# Tuning a minibinder against a DUF1398 protein

The target is the DUF1398 domain-containing protein from Streptococcus iniae.

Target sequence: MFTKDAIITAQEAFGGKNFPQLVKAFIQMGVVSNRLSILDGQASYQAKDGQTISLPTVKVEVVADQIDRQAFLKNLKRHQAGDSDFLAFCKDCAQAGVAYWQVDLVGKTCCYFSKDGRQIYEEAIPV

Starting binder: PPPQPPPNPLYMLIYKLKKLIKKGKLTKEEAKKKIEEAMKKIKEEEEEYGVQFIKNLDPEDKEFMKEILKKYGLKNNQ

Here is the predicted structure of the unmutated complex.
């Protein structure tokens, strides 16, 4: 069932711990995409029937105007390797000009964006 | 994997505290202490990382927080 409670429960159980199971839980709820914006401080989830749920999360004070793609990629790889936590990654993103990222559960990609909506990087999700 | 946000610390704390109080396993005074400790920890992390945790609580949860924090810290509250 597509609810705030179900999303929070899945994120608590699997977020940062077991990404394939997190994706399975989202797909079972009918989620087709989600977006995390550190510019707005919102995690939003879109269901296939058009419903949207947004949850408050963490916001950075400023996202840099200049994009530093190489710094972003190094910091993303460090975070994915477990060598930085989520808040450290948010600070790194802000300094590199990355404002939000969006997971497409149908297309199985994650795209990363500047605050003016320019795509900085795209990767396949590991599912 | 795509970076995942941690659970919102206030949402989960409020949820757990409401259940414990309803079951009689936690007093409102104990809940106040836990909320104050959590808010202090959040503030320290916000300063350390230059971030803000967004605290857009539902009206019911806002009223819960107001009752717990205000009832034990204000004179003239009947």
């Amino acid at each position: 069932m597509f609810t705030k409670d179900a999303i929070i429960t899945a994120q608590e159980a699997f977020g940062g711990k077991n990404f394939p199971q997190l994706v399975k839980a989202f797909i079972q709820m009918g989620v087709v995409s989600n977006r995390l914006s550190i510019l707005d401080g919102q995690a939003s989830y879109q269901a296939k029937d058009g419903q949207t749920i947004s949850l408050p999360t963490v916001k950075v004070e400023v996202v840099a105007d200049q994009i530093d793609r190489q710094a972003f990629l190094k910091n993303l790889k460090r975070h994915q390797a477990g060598d930085s936590d989520f808040l450290a990654f948010c600070k790194d993103c802000a300094q590199a000009g990355v404002a939000y990222w969006q997971v497409d559960l149908v297309g199985k990609t994650c795209c990363y964006f500047s605050k003016d909506g320019r795509q900085i990087y795209e990767e396949a999700i590991p599912v | 994997p795509p970076p995942q946000p941690p659970p919102n610390p206030l949402y989960m704390l409020i949820y757990k505290l409401k259940k414990l109080i309803k079951k009689g396993k936690l007093t409102k005074e104990e809940a106040k202490k836990k909320i104050e400790e959590a808010m202090k920890k959040i503030k320290e992390e916000e300063e350390e990382y230059g971030v803000q945790f967004i605290k857009n609580l539902d009206p019911e949860d806002k009223e819960f927080m107001k009752e717990i924090l205000k009832k034990y810290g204000l004179k003239n509250n009947q």

Nothing here is measured experimentally: all structures and binding effects are computational predictions.

## 1. P5Y+E48K

With P5Y+E48K, binding would probably be about unchanged, so the starting binder remains the baseline, the best design so far. Binder Pro5, in the N-terminal loop, rests on target Leu36 and Phe86, whereas the larger tyrosine only grazes Gln11 and Leu36. The helix 2 swap gives up a marginal contact with target Lys91. New packing by binder helix 1 may offset these losses.

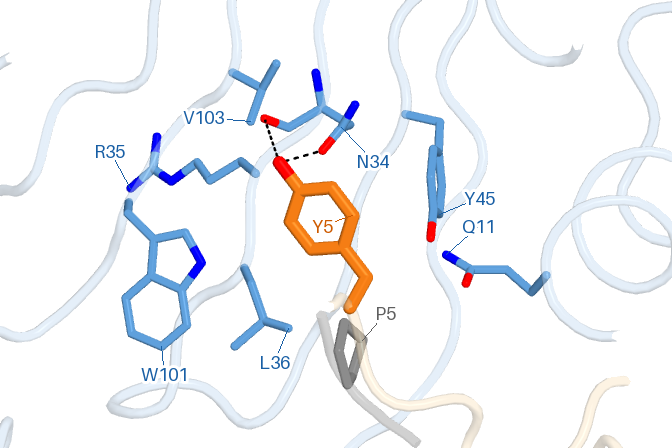
P5Y near target Gln11 and Leu36, with the old side chain gray, the new one orange and target residues blue. These views use one predicted model apiece and draw its polar contacts as dashes; the description keeps to bonds found in a majority of the models.

## 2. P2K+G50M

This candidate carries P2K+G50M and is predicted to underperform the baseline. Binder Pro2 normally nestles against target Phe19, Val103, Cys110 and Ile125, a nonpolar patch likely to suit charged lysine poorly. Binder Gly50 only skims the target. The candidate cannot be placed reliably, so its contacts are unknown.

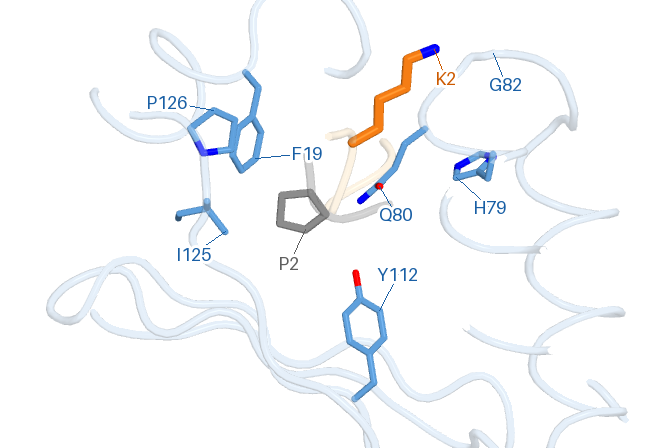
P2K near target Phe19 and Ile125.

## 3. L10I+Y15F

The expected effect of L10I+Y15F on affinity is negligible, and the baseline stays. Neither original residue, both in binder helix 1, holds a lasting contact. Afterward, Ile10 still has none and Phe15 merely brushes target Asp5 and Thr9, consistent with conservative swaps outside the main interface.

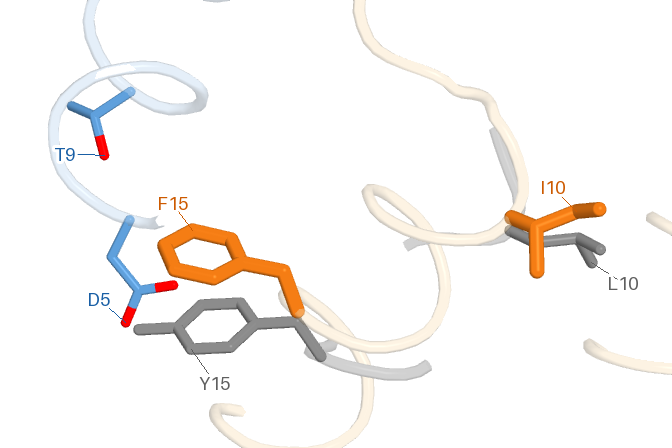
L10I+Y15F, with target Asp5 and Thr9.

## 4. P7Q+I54A

Modelling places P7Q+I54A about level with the baseline, which stands. Binder Gln7 trades proline's packing on target Glu12 for a hydrogen bond to the Ile8 backbone. In the binder loop after helix 2, the shorter Ala54 loses packing on target Thr57 and Lys59 but keeps Gly41 and Pro56. Its backbone hydrogen bond to Thr57 also survives, which may explain the tolerance.

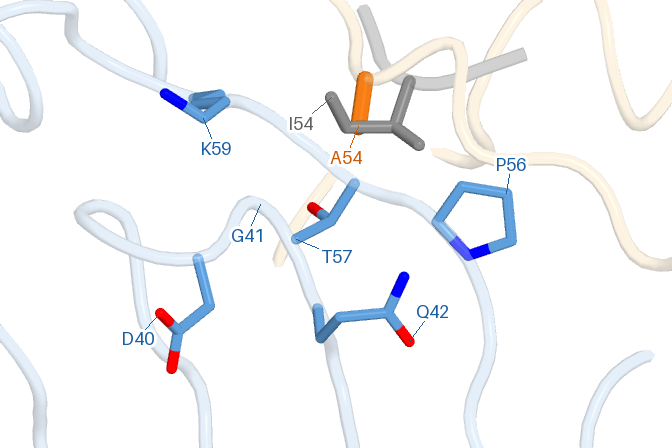
I54A near target Gly41, Pro56, Thr57 and Lys59.

## 5. M12F+E45D

With M12F+E45D, binding would probably improve, and both swaps enter the baseline. In binder helix 1, Phe12 keeps methionine's contact with target Ile8 and adds Gln11, while nearby binder Tyr11 and Tyr15 gain packing. In helix 2, Asp45 touches target Leu87 as glutamate did. The broad aromatic ring may seat helix 1 better, but neither swap is tested alone.

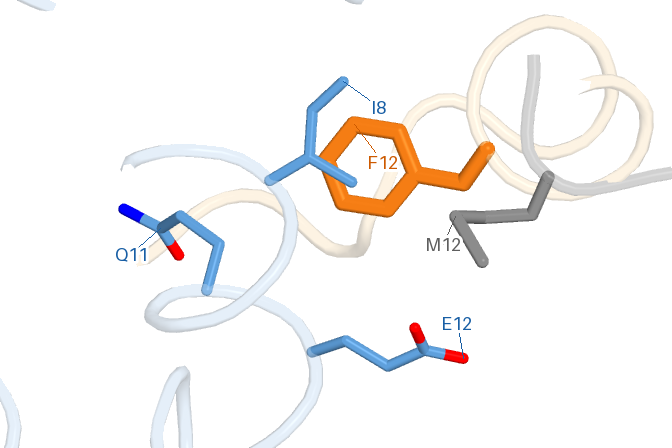
M12F beside target Ile8, Gln11 and Glu12.

## 6. D45Y+I54T

The binder carrying D45Y+I54T is predicted to fall far short of the baseline. Binder Tyr45 loses aspartate's contact with target Leu87. Binder Thr54 keeps neither isoleucine's packing nor its backbone bond to target Thr57. Since the smaller alanine retains that bond, threonine's polarity is a likelier problem than its size, although the bulky tyrosine could also be responsible.

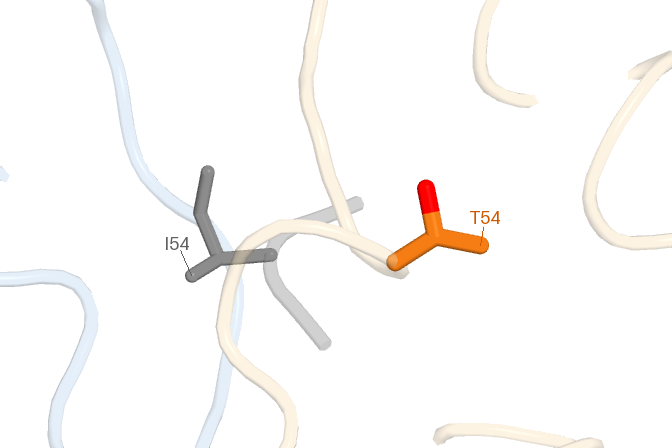
I54T, with the old binder laid onto the new pose and no target residue close enough to draw.

## 7. I14L+Y15L+I54V+N56D

The predicted effect of I14L+Y15L+I54V+N56D on affinity is strongly beneficial, and all four swaps carry forward. Binder position 14 stays off the target, and Leu15 covers target Asp5 and Ile8 as tyrosine did. Binder Val54 preserves the backbone bond to target Thr57 and most of isoleucine's packing, while Asp56, like asparagine, hardly touches.

Elsewhere, binder Pro1, Gln4 and Pro7 gain packing, Phe12 loses some, and Lys16 loses a salt bridge to target Glu12. These mixed changes do not explain so large a gain.

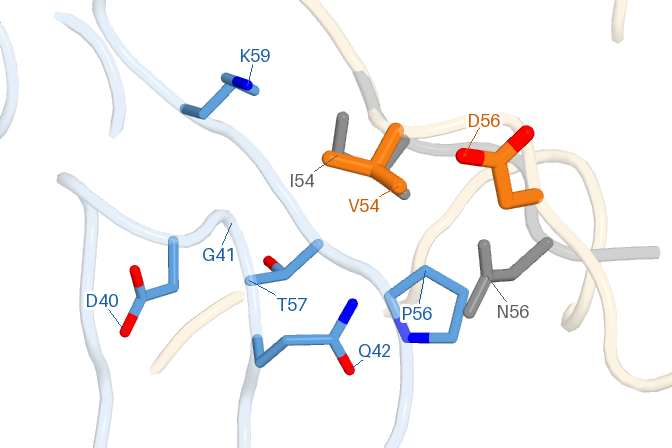
I54V+N56D near target Gly41, Pro56, Thr57 and Lys59.

## 8. P2N+D58E

Computation puts P2N+D58E far below the baseline. Binder loop position 58 keeps its salt bridge to target Lys4. Binder Asn2 still meets target Phe19, Cys110 and Ile125 but loses Val103, and the neighboring prolines shed contacts too. A polar amide in place of a rigid nonpolar ring is the likelier cause.

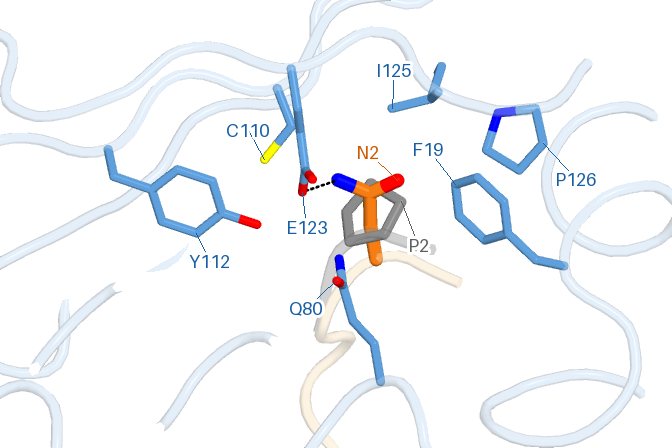
P2N among target Phe19, Cys110 and Ile125.

## 9. P2K+E60M

If P2K+E60M were made, binding would probably be severely compromised. The swaps remove binder Pro2 from its nonpolar patch and a helix 3 acid from the vicinity of target Lys4. No dependable bound arrangement emerges. Both candidates with Lys2 behave this way despite different partner swaps, which points toward the lysine.

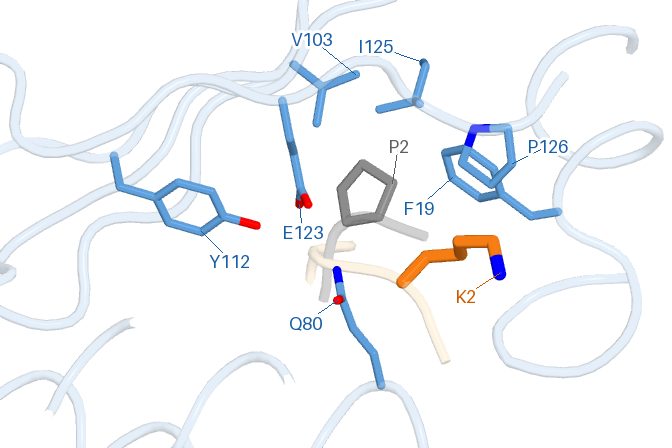
P2K near target Phe19, Val103 and Ile125.

## 10. P3E+F12Y+L15F+E60D

Carrying P3E+F12Y+L15F+E60D, the binder is expected to bind less well than the baseline. Binder Pro3 sits among target Leu76, His79, Phe86, Phe89, Trp101 and Tyr112, its backbone hydrogen-bonded to Trp101. Glutamate instead touches Gly16 and bonds through its backbone to His79, plausibly because burying a charge among aromatic rings is costly.

Binder Tyr12 gains hydrogen bonds to the backbone of target Ile8 and Glu12. Binder Phe15 keeps leucine's contacts, and Asp60 loses a faint one.

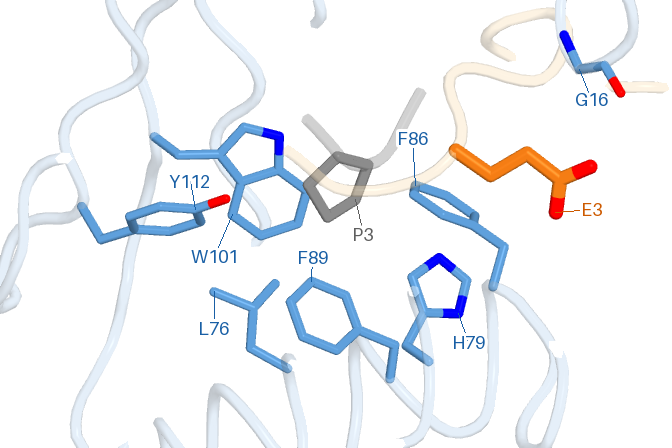
P3E with target Gly16, His79, Phe86 and Trp101.

## 11. P7L+Y49F

The computed effect of P7L+Y49F on affinity is strongly detrimental. In binder helix 2, Phe49 still lies against target Leu87 and Ala88 but lacks the hydroxyl that bonds to Asp85. Binder Leu7 retains target Glu12 while losing Ile8 and Gln11. Either loss could matter.

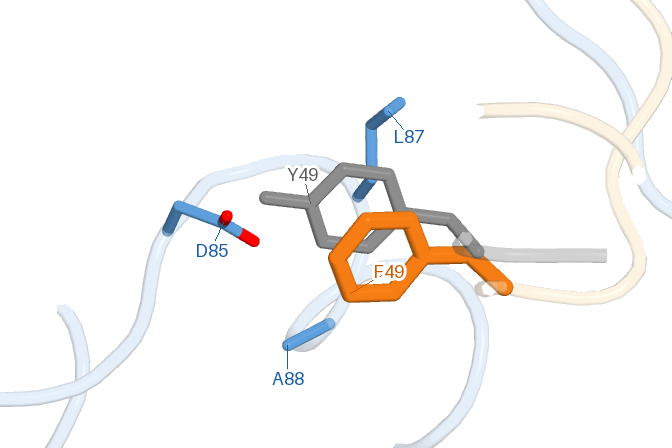
Y49F beside target Asp85, Leu87 and Ala88.

## 12. P7K+D61N

Modelling ranks P7K+D61N far below the baseline. Binder Lys7 exchanges proline's packing for a salt bridge to target Glu12, while neutral Asn61 in helix 3 loses the bridge to target Lys4. The new charge pair apparently cannot repay the lost one, the lost proline, or both.

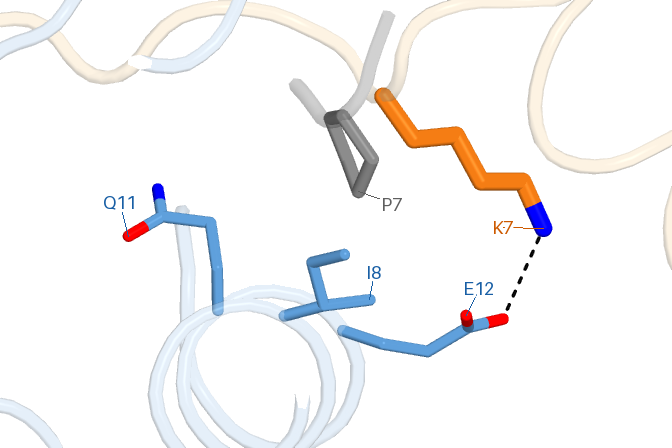
P7K near target Ile8, Gln11 and Glu12.

## 13. V54I+D56N

Making the reversions V54I+D56N would probably weaken binding greatly. The binder shifts: its Ile54 loses valine's packing and the backbone bond to target Thr57, and its Asn56 skims target Asp40, Gly41 and Gln42 instead of Pro56. This suggests that the pair contributes to candidate 7's gain, without separating the two. Isoleucine fits in earlier baselines, so bulk alone is no explanation.

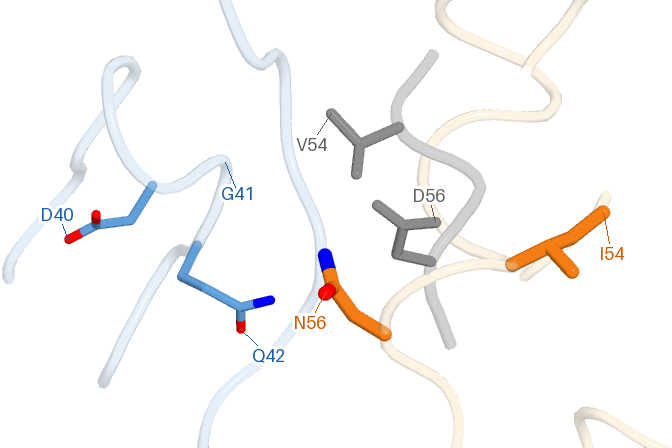
V54I+D56N near target Asp40, Gly41 and Gln42, with the old binder laid onto the new pose.

## 14. P6K+F12Y+L15Y+E60D

This candidate, with P6K+F12Y+L15Y+E60D, trails the baseline in predicted binding. Binder Lys6 keeps target Phe86 and adds Leu87, but its neighbor Pro7 loses packing. Binder Tyr12 touches target Ile8 instead of Glu12, Tyr15 keeps only target Asp5, and Asp60 has no stable contact. F12Y and E60D also appear in candidate 10, but neither is isolated.

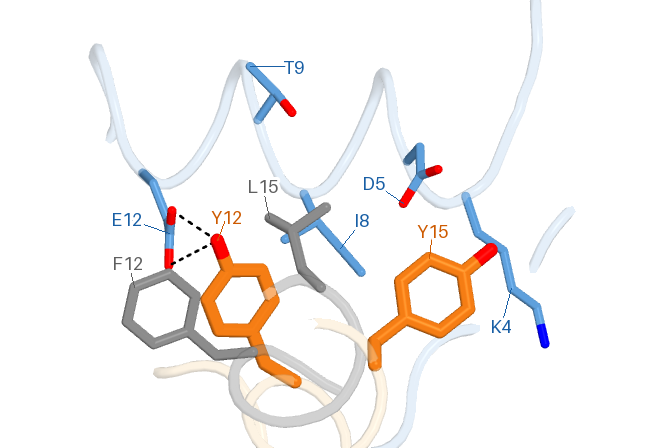
F12Y+L15Y near target Asp5, Ile8 and Glu12.

## 15. E47K+L69F

The expected effect of E47K+L69F on affinity is beneficial, and both swaps join the baseline. Neither position, in binder helices 2 and 3 respectively, touches the target consistently before or after. Binder Gln4 switches its hydrogen bond from target Gln11 to Asn34, and the backbone of binder Gly50 gains one to target Lys91. The benefit may be indirect, but the contacts leave its cause open.

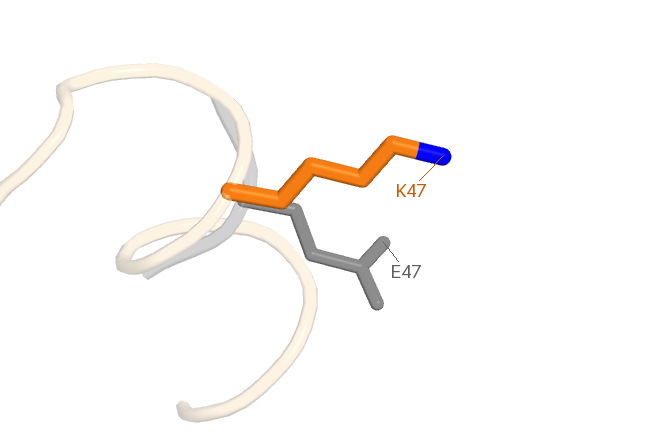
E47K, with no target residue close enough to draw.

## 16. P3F+P7T

Computation places P3F+P7T far below the baseline. Binder Phe3 leaves proline's aromatic pocket for target Gly16 and Phe19, its backbone bonding to His79 rather than Trp101. Binder Pro2 loses packing too, and Thr7 gives up target Gln11 and Glu12 for a glancing contact with Thr57. Since glutamate and phenylalanine both leave the pocket, proline's compact shape probably matters beyond its nonpolar character.

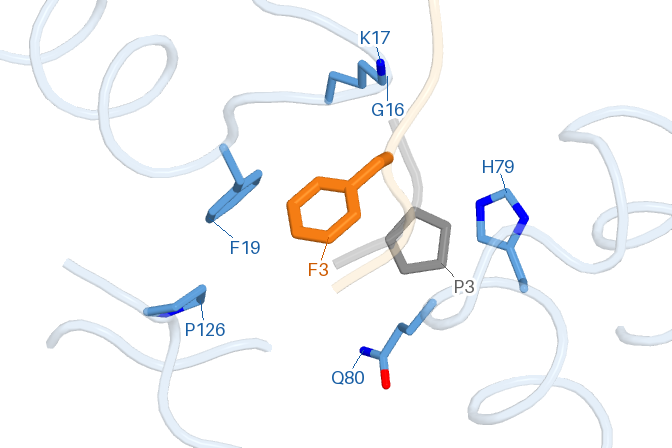
P3F near target Gly16, Phe19 and His79, with the old binder laid onto the new pose.

## What this target wants from a binder

Candidate 15 is the best overall, with a confidently modelled interface and far better predicted binding than the start. It carries M12F+I14L+Y15L+E45D+E47K+I54V+N56D+L69F.

Final binder: PPPQPPPNPLYFLLLKLKKLIKKGKLTKEEAKKKIEEAMKKIKEDEKEYGVQFVKDLDPEDKEFMKEIFKKYGLKNNQ

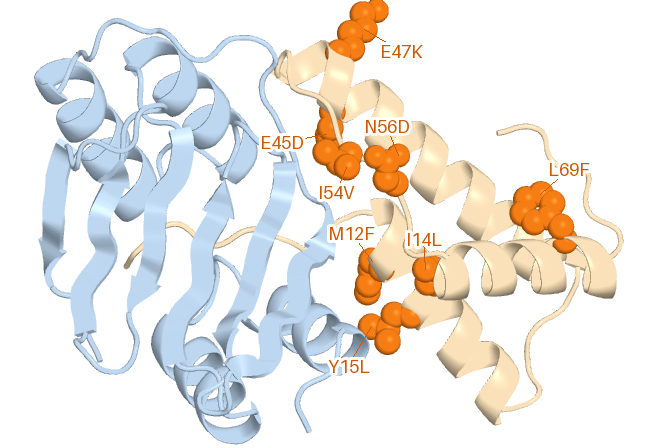
The final complex, with the target pale blue, the binder pale orange and side chains that differ from the start as orange spheres.

The predictions favor compact, rigid prolines at binder positions 2 and 3, the first against target Phe19 and Val103, the second in the aromatic pocket around Trp101. They also favor nonpolar Val54, paired with Asp56, in a binder loop whose backbone bonds to target Thr57 and Lys59.

The preferred design packs binder Pro7, Phe12 and Leu15 along the target's N-terminal helix. Binder Tyr49 offers a hydroxyl to target Asp85, and acids at binder positions 58, 60 and 61 pair with target Lys4.

The predictions argue against charged or polar residues at binder position 2, and charged or bulky ones at 3. More tentatively, since swaps always come in groups, they discourage Thr54, leucine, lysine or threonine at 7, and removal of the binder's Tyr49 hydroxyl or Asp61 charge.